The surface this nanobody covers is one face of a helix, a neighbouring strand and the loop that joins them, on the cystatin domain of cysteine proteinase inhibitor 7 from Arabidopsis thaliana. Every structure and binding effect described here is computed, not measured.

The target sequence: GGFSDSKNDWNGGKEIDDIALFAVQEHNRRENAVLELARVLKATEQVVAGKLYRLTLEVIEAGEKKIYEAKVWVKPWMNFKQLQEFKNII

The starting nanobody: EVQLLESGGGEVQPGGSLRLSCAASGFTDSAGYMSWYRQAPGKQREWVSYISSGGNTYYAESVKGRFTISRDNAKNTLYLQMSSLRAEDTAVYYCAKPDRERDSSGGGFFKTVWGQGTLVTVKP

Backbone model:
């Protein structure tokens, strides 16, 4: 199946925010970077074994706003998240 | 006012231990991601560790097995227990926490709040 839009409201926004923050923190870990999440611009999800989220994120990188796309695989029953992709797309 | 205040830094011999604390105040979201970073003289700030909203912990490879991040939600305090310290761990250690805000259109955004830092010196 394809991706469907995730709502960024009160109930969906907290979960999406947590996943976005994880993506940025995990990228910082992998790349020894200091990116700061500013906004979640778009979120879509796909049902797999768990969910695969595709997020469009506004981040602060060296004081500048940048747009990144992240893929995060989530298995809630295992409290598992894995960053699969994190790339600048401007 | 939203603030983070680090403490617990000091001088220590190689192989020694220190526990850093980061007291958070003024945040409306008392849970969430909190992180430790460090900056050695003349170098860029680097990521050290973070703890997620759900309590999962993650570490830079250079500190894994030696440092332990933890959080006391009742005290709004983040900790970093450092063991087996080495000269290359010498740095100013900073805690960081995102603060969720809203713009004039009602959209949510984050601003990362940084502490002022606490110095850890591992003598050669």
């Amino acid at each position: 199946g394809g991706f469907s839009d995730s709502k960024n409201d009160w109930n969906g926004g907290k979960e999406i925010d947590d996943i976005a923050l994880f993506a940025v923190q995990e990228h910082n870990r992998r790349e020894n970077a200091v990116l700061e999440l500013a906004r979640v611009l778009k979120a879509t999800e796909q049902v797999v074994a768990g969910k695969l989220y595709r997020l469009t994120l506004e981040v602060i990188e060296a004081g500048e706003k940048k747009i990144y796309e992240a893929k995060v695989w989530v298995k809630p029953w295992m409290n598992f998240k894995q960053l699969q992709e994190f790339k600048n797309i401007i | 006012e939203v603030q983070l205040l680090e403490s617990g830094g000091g001088e220590v011999q190689p192989g020694g231990s220190l526990r850093l604390s980061c007291a958070a105040s003024g945040f409306t979201d008392s849970a969430g991601y909190m992180s430790w970073y460090r900056q050695a003289p003349g170098k860029q700030r680097e990521w050290v560790s973070y703890i997620s909203s759900g309590g999962n912990t993650y570490y830079a490879e250079s500190v894994k097995g030696r440092f332990t991040i933890s959080r006391d939600n009742a005290k709004n305090t983040l900790y970093l227990q450092m063991s087996s310290l080495r000269a290359e761990d010498t740095a100013v250690y900073y805690c960081a926490k995102p603060d969720r805000e809203r713009d004039s259109s009602g959209g949510g955004f984050f601003k990362t709040v940084w502490g002022q830092g606490t110095l850890v010196t591992v003598k050669p």

Residues are numbered sequentially along each chain, not by an antibody scheme. Each candidate changes the binder's parent sequence, the best design so far, and is compared with it.

## Candidate 1

In the binder's CDR3 loop, Phe110 rests against target Asp17, Leu21, Leu37 and Ala38. What is the net effect of Phe110Leu on binding?

Result: A predicted net loss. Leucine keeps a backbone hydrogen bond to target Ala38 but nestles against only Leu21 and Leu37. The smaller footprint alone may not explain the drop.

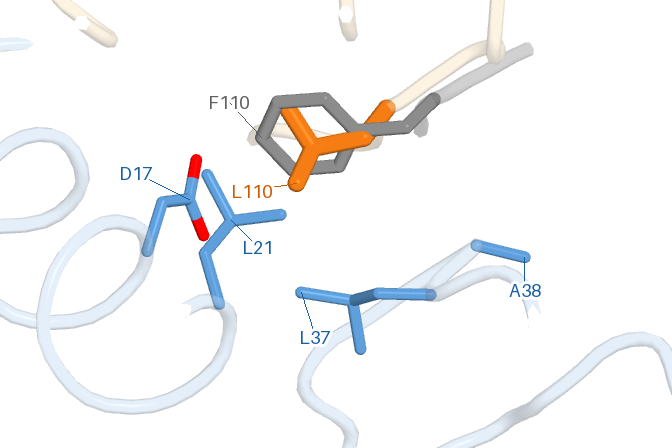
Phe110Leu, with the old side chain gray, the new one orange, and target Asp17, Leu21, Leu37 and Ala38 blue. Only one of the repeated predictions is pictured each time, with dashes for its possible hydrogen bonds; the text goes by what most predictions agree on, which may be fewer bonds.

## Candidate 2

Ser53 in CDR2 hydrogen-bonds to target Asp18. Is Ser53Arg better, worse or the same for binding?

Result: The same, as modelled. Arginine forms a salt bridge with Asp18 but approaches the target's positive Lys14, so attraction and repulsion may cancel.

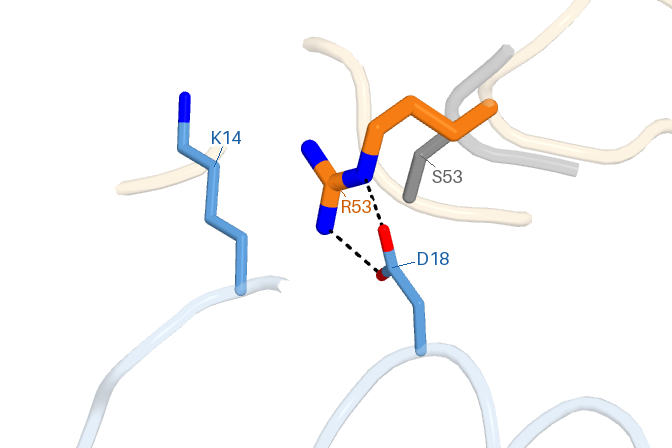
Ser53Arg beside target Lys14 and Asp18.

## Candidate 3

Asn56 in CDR2 only grazes target Asn79. What happens to binding with Asn56Ser?

Result: Binding is expected to stay level. Serine is just as peripheral, which suggests little rests on this side chain.

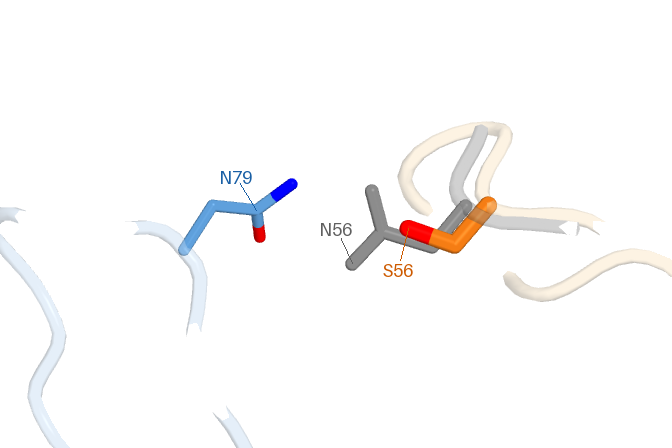
Asn56Ser beside target Asn79.

## Candidate 4

Tyr58 in CDR2 leans on target Arg29, while Gly107 and Gly108 in CDR3 skim target Arg39. How does affinity respond to Tyr58Glu + Gly107Glu + Gly108Pro?

Result: Predicted affinity rises, and this becomes the parent sequence. Glu58 forms a salt bridge with Arg29, though it sits near the target's negative Glu26, which gains a hydrogen bond from binder Tyr50. Glu107 and Pro108 hardly reach the target, but replacing glycines may stiffen the loop. No single change can take the credit.

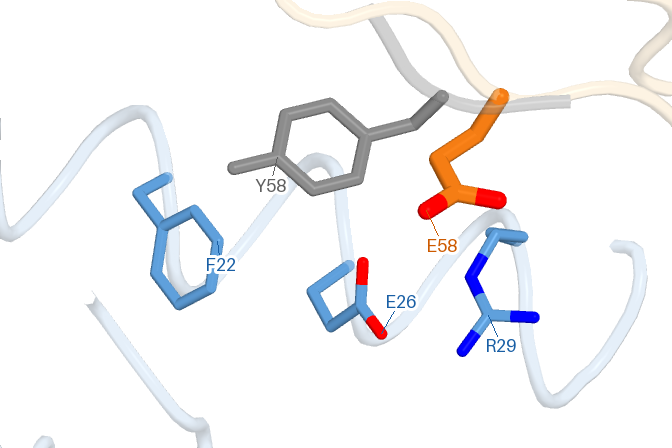
Tyr58Glu with target Phe22, Glu26 and Arg29.

## Candidate 5

Binder Asp103 forms a salt bridge with target Arg39, which binder Pro108 brushes, and binder Phe110 spans helix and strand. If Asp103Ser + Pro108Phe + Phe110Tyr were the only differences, would binding remain the same?

Result: Yes, it is predicted to. The salt bridge goes, Phe108 reaches target Trp10, and Tyr110 keeps the old ring's contacts while hydrogen-bonding to target Asp17. Gains may offset losses.

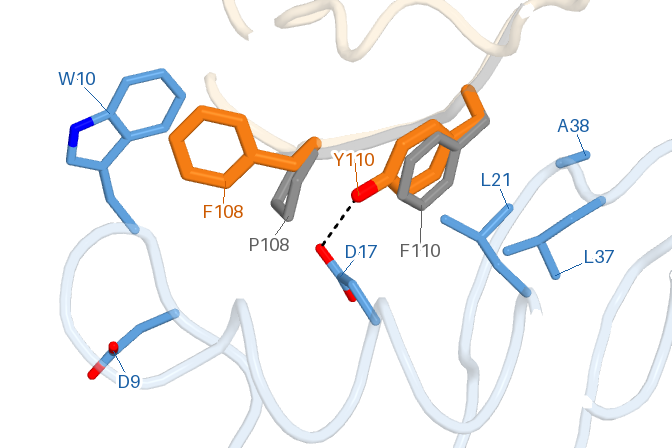
Phe110Tyr and Pro108Phe with target Trp10, Asp17, Leu21, Leu37 and Ala38.

## Candidate 6

Ser35 in CDR1 hydrogen-bonds to target Gln25, and Arg102 in CDR3 grazes target Trp10. Is binding up, down or flat after Ser35Leu + Arg102Leu?

Result: Flat, in the prediction. Leu35 presses against Gln25, which hydrogen-bonds to binder Trp47 instead, perhaps compensating. Leu102 makes no lasting contact.

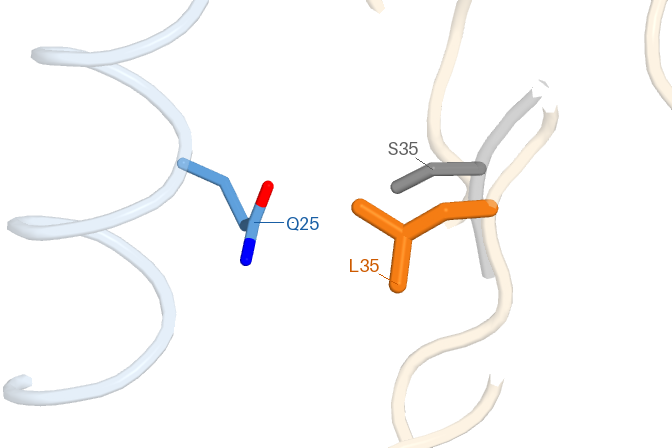
Ser35Leu beside target Gln25.

## Candidate 7

Phe109 in CDR3 lies against target Arg39. What is the net effect of Phe109Tyr?

Result: No net effect on computed binding. Tyrosine keeps that contact, and its hydroxyl finds no partner on the target.

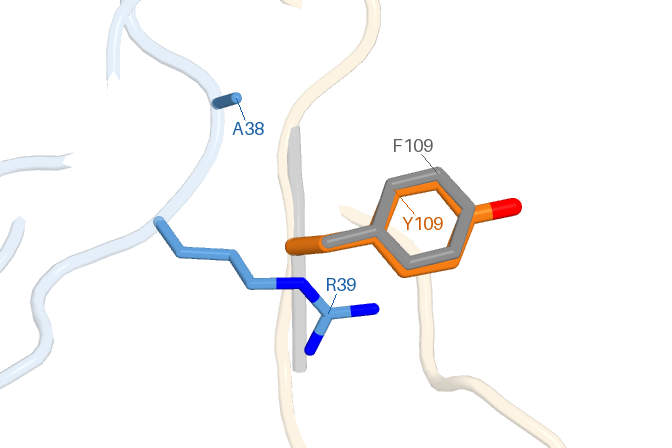
Phe109Tyr with target Ala38 and Arg39.

## Candidate 8

Tyr33 in CDR1 covers Leu21, Phe22 and Gln25 on the target helix, and binder Phe109 meets target Arg39. Is Tyr33His + Phe109Gln better, worse or the same?

Result: The same for predicted binding. His33 retains only the Leu21 contact, while Gln109 stays against Arg39 and adds a hydrogen bond to it, possibly making up the difference.

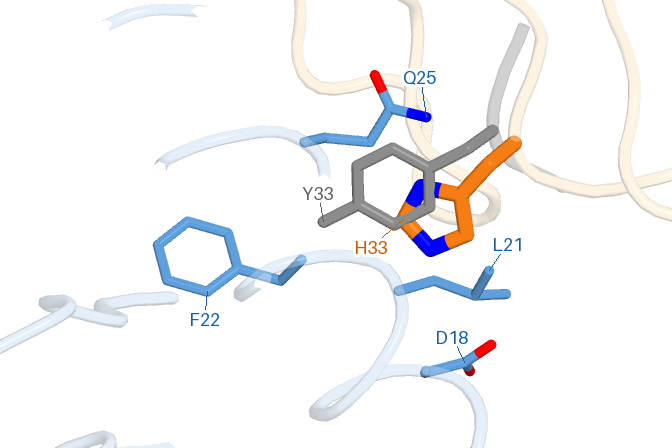
Tyr33His with target Asp18, Leu21, Phe22 and Gln25.

## Candidate 9

Binder Phe110 touches Asp17 and Leu21 on the target helix, and Leu37 and Ala38 on the strand. What happens to binding with Phe110Val?

Result: Modelled binding stays about level. Valine lets go of the helix but keeps both strand contacts and the backbone hydrogen bond. Unlike leucine, it still fits against Ala38, which may be why it is tolerated.

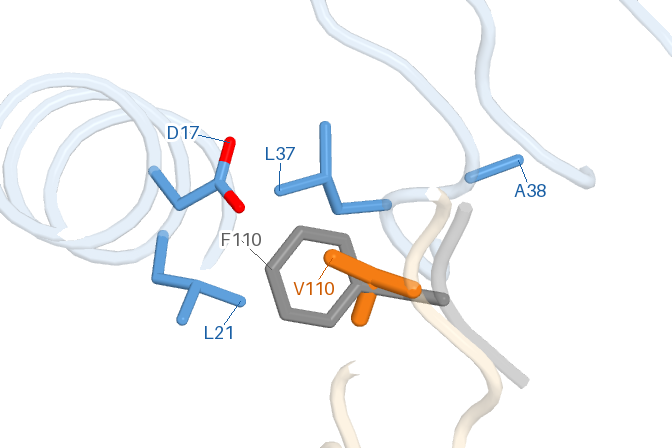
Phe110Val with target Asp17, Leu21, Leu37 and Ala38.

## Candidate 10

Arg100 in CDR3 forms a salt bridge with target Asp17, which binder Phe110 also touches. How does affinity respond to Arg100Gln + Phe110Met?

Result: Predicted affinity falls sharply. The binder can no longer be placed reliably, so its new contacts are unknown. Losing the charge and the ring together may unseat CDR3.

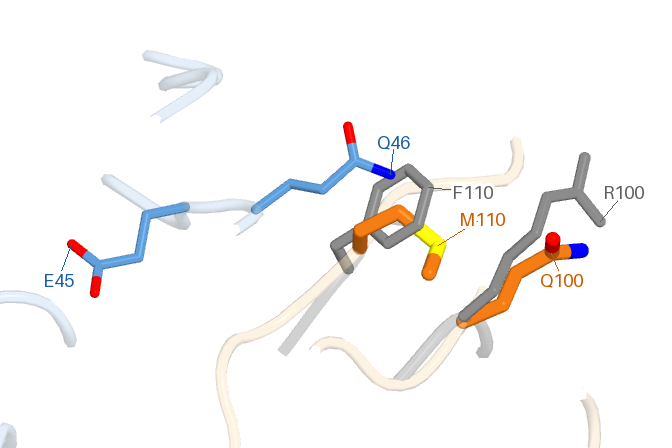
Arg100Gln + Phe110Met, with the old binder laid onto the new pose, near target Glu45 and Gln46.

## Candidate 11

Binder Tyr33 sits on target Leu21, Phe22 and Gln25, and binder Glu58 pairs with target Arg29. With only Tyr33Trp + Glu58Gln changed, would binding remain the same?

Result: No, it is predicted to increase, giving a new parent sequence. Trp33 keeps the helix contacts and extends to target Asp18, forming a hydrogen bond there as binder Ser53 loses its own. Gln58 still touches Arg29, giving up the salt bridge but also the like-charge encounter with target Glu26. Either change, or both, could be responsible.

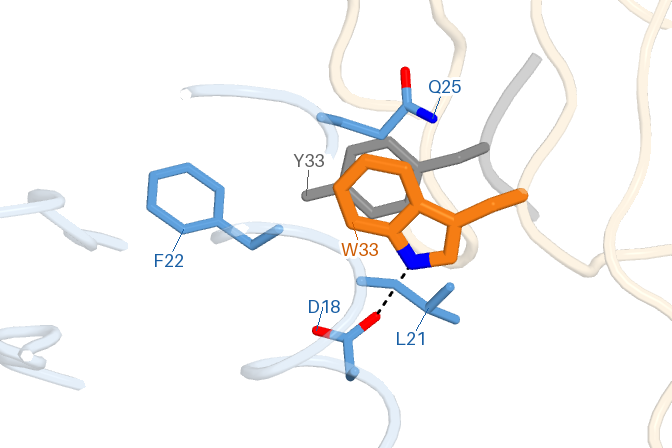
Tyr33Trp with target Asp18, Leu21, Phe22 and Gln25.

## Candidate 12

Binder Arg102 now has no persistent target contact. Is binding up, down or flat after Arg102Tyr?

Result: Flat, as computed. Tyrosine does not engage the target either.

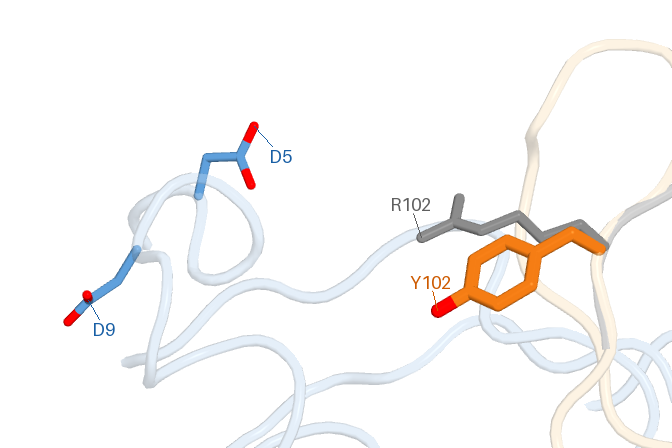
Arg102Tyr with target Asp5 and Asp9.

## Candidate 13

Binder Phe109 still rests on target Arg39. What is the net effect of Phe109Trp?

Result: A net loss in predicted binding. Tryptophan keeps the Arg39 contact, but elsewhere binder Trp47 loses its hydrogen bond to target Gln25 and its contact with Asn28. The bulkier ring may shift how the binder sits.

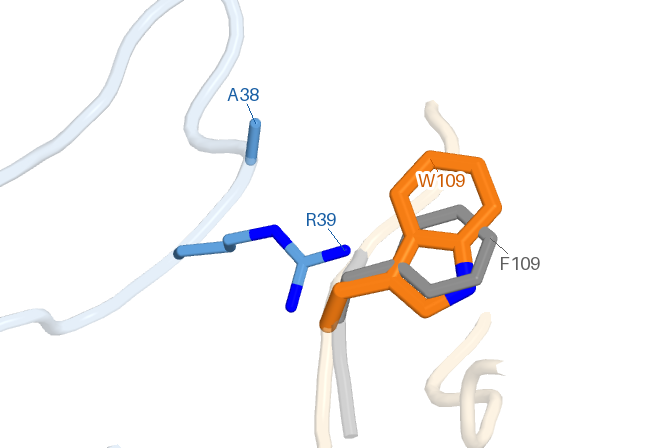
Phe109Trp with target Ala38 and Arg39.

## Candidate 14

Tyr50 in CDR2 touches target Gln25 and hydrogen-bonds to Glu26, while binder Phe110 covers the patch around target Leu21 and Leu37. Is Tyr50Gln + Phe110Arg better, worse or the same?

Result: Far worse for predicted binding, and no trustworthy arrangement of the complex emerges. A charge probably suits that largely nonpolar patch poorly, though losing Tyr50 may also matter.

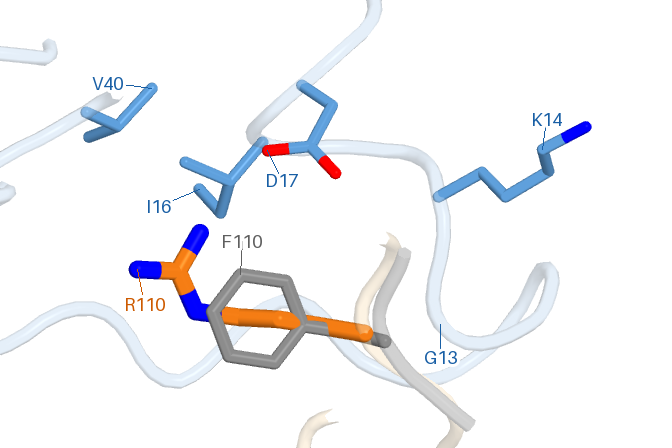
Phe110Arg, with the old binder laid onto the new pose, near target Gly13, Lys14, Ile16, Asp17 and Val40.

## Candidate 15

Binder Asn56 skims target Asn79, and binder Arg102 has no steady partner. What happens to binding with Asn56Ser + Arg102Tyr?

Result: Binding is expected to stay level. Both new residues remain on the sidelines, as they do individually.

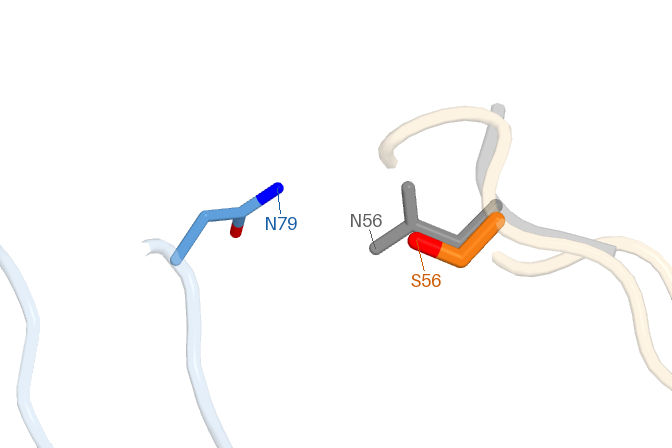
Asn56Ser near target Asn79.

## Candidate 16

Binder Pro108 makes only glancing contact with target Arg39. How does affinity respond to Pro108Val?

Result: Predicted affinity rises slightly, and valine joins the parent sequence. It merely brushes target Asp17 and Arg39, so the contacts do not explain the gain.

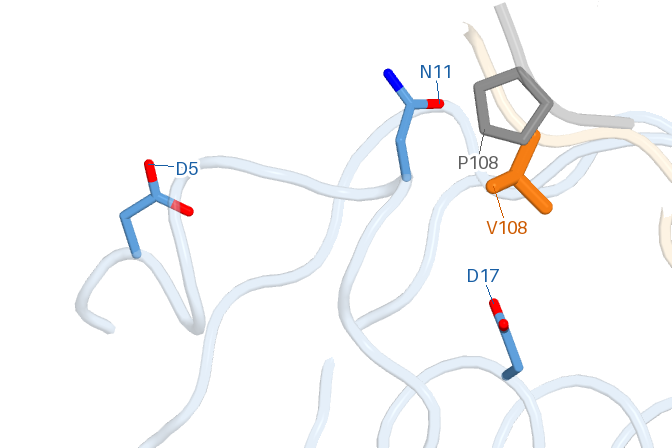
Pro108Val with target Asp5, Asn11 and Asp17.

## Candidate 17

Binder Trp33 covers target Asp18, Leu21, Phe22 and Gln25, while binder Val108 grazes target Asp17 and Arg39. If Trp33Ser + Val108Tyr were the only differences, would binding remain the same?

Result: No, it is predicted to decrease. Ser33 scarcely reaches Leu21, and Tyr108 settles against target Trp10. Uncovering the helix is a plausible cause, although the two changes cannot be separated.

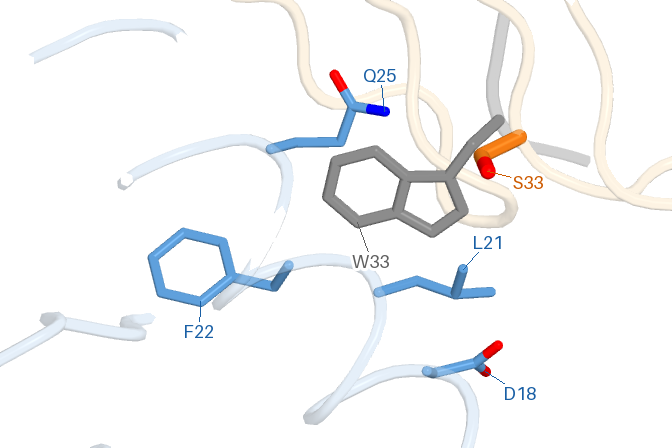
Trp33Ser with target Asp18, Leu21, Phe22 and Gln25.

## The resulting design

Candidate 16 is the best overall, with far better predicted binding than the start. It carries Tyr33Trp + Tyr58Gln + Gly107Glu + Gly108Val.

Its sequence: EVQLLESGGGEVQPGGSLRLSCAASGFTDSAGWMSWYRQAPGKQREWVSYISSGGNTQYAESVKGRFTISRDNAKNTLYLQMSSLRAEDTAVYYCAKPDRERDSSGEVFFKTVWGQGTLVTVKP

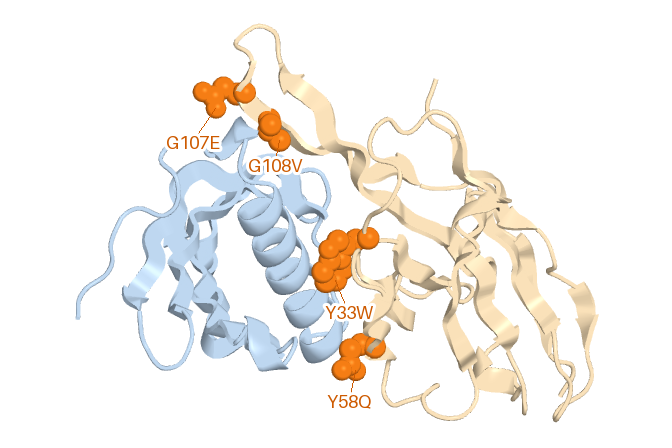
The final complex, with the target pale blue, the binder pale orange and side chains that differ from the start as orange spheres.

## What this target wants

Along the target helix, the predictions favor a large aromatic at binder position 33, with tryptophan covering Asp18, Leu21, Phe22 and Gln25. Binder Trp47 and Tyr50 continue that cover, and a polar residue at 58 meets target Arg29. Framework residues Tyr37, Glu46 and Trp114 hydrogen-bond to target Asn28, Asn32 and Glu36, though no candidate tests them.

In CDR3, the predictions favor an uncharged residue at 110 that fits against target Leu37 and Ala38. Phenylalanine and valine both serve, as does tyrosine alongside other changes. Position 109 takes phenylalanine or tyrosine against target Arg39, and valine slightly outdoes proline at 108. The best design also keeps salt bridges from binder Arg100 and Asp103 to target Asp17 and Arg39. Binder positions 53, 56 and 102 tolerate the changes tried.

The predictions argue against leucine at 110 and tryptophan at 109. They also disfavor Trp33Ser + Val108Tyr and, most strongly, methionine at 110 combined with losing Arg100, or arginine at 110 combined with losing Tyr50.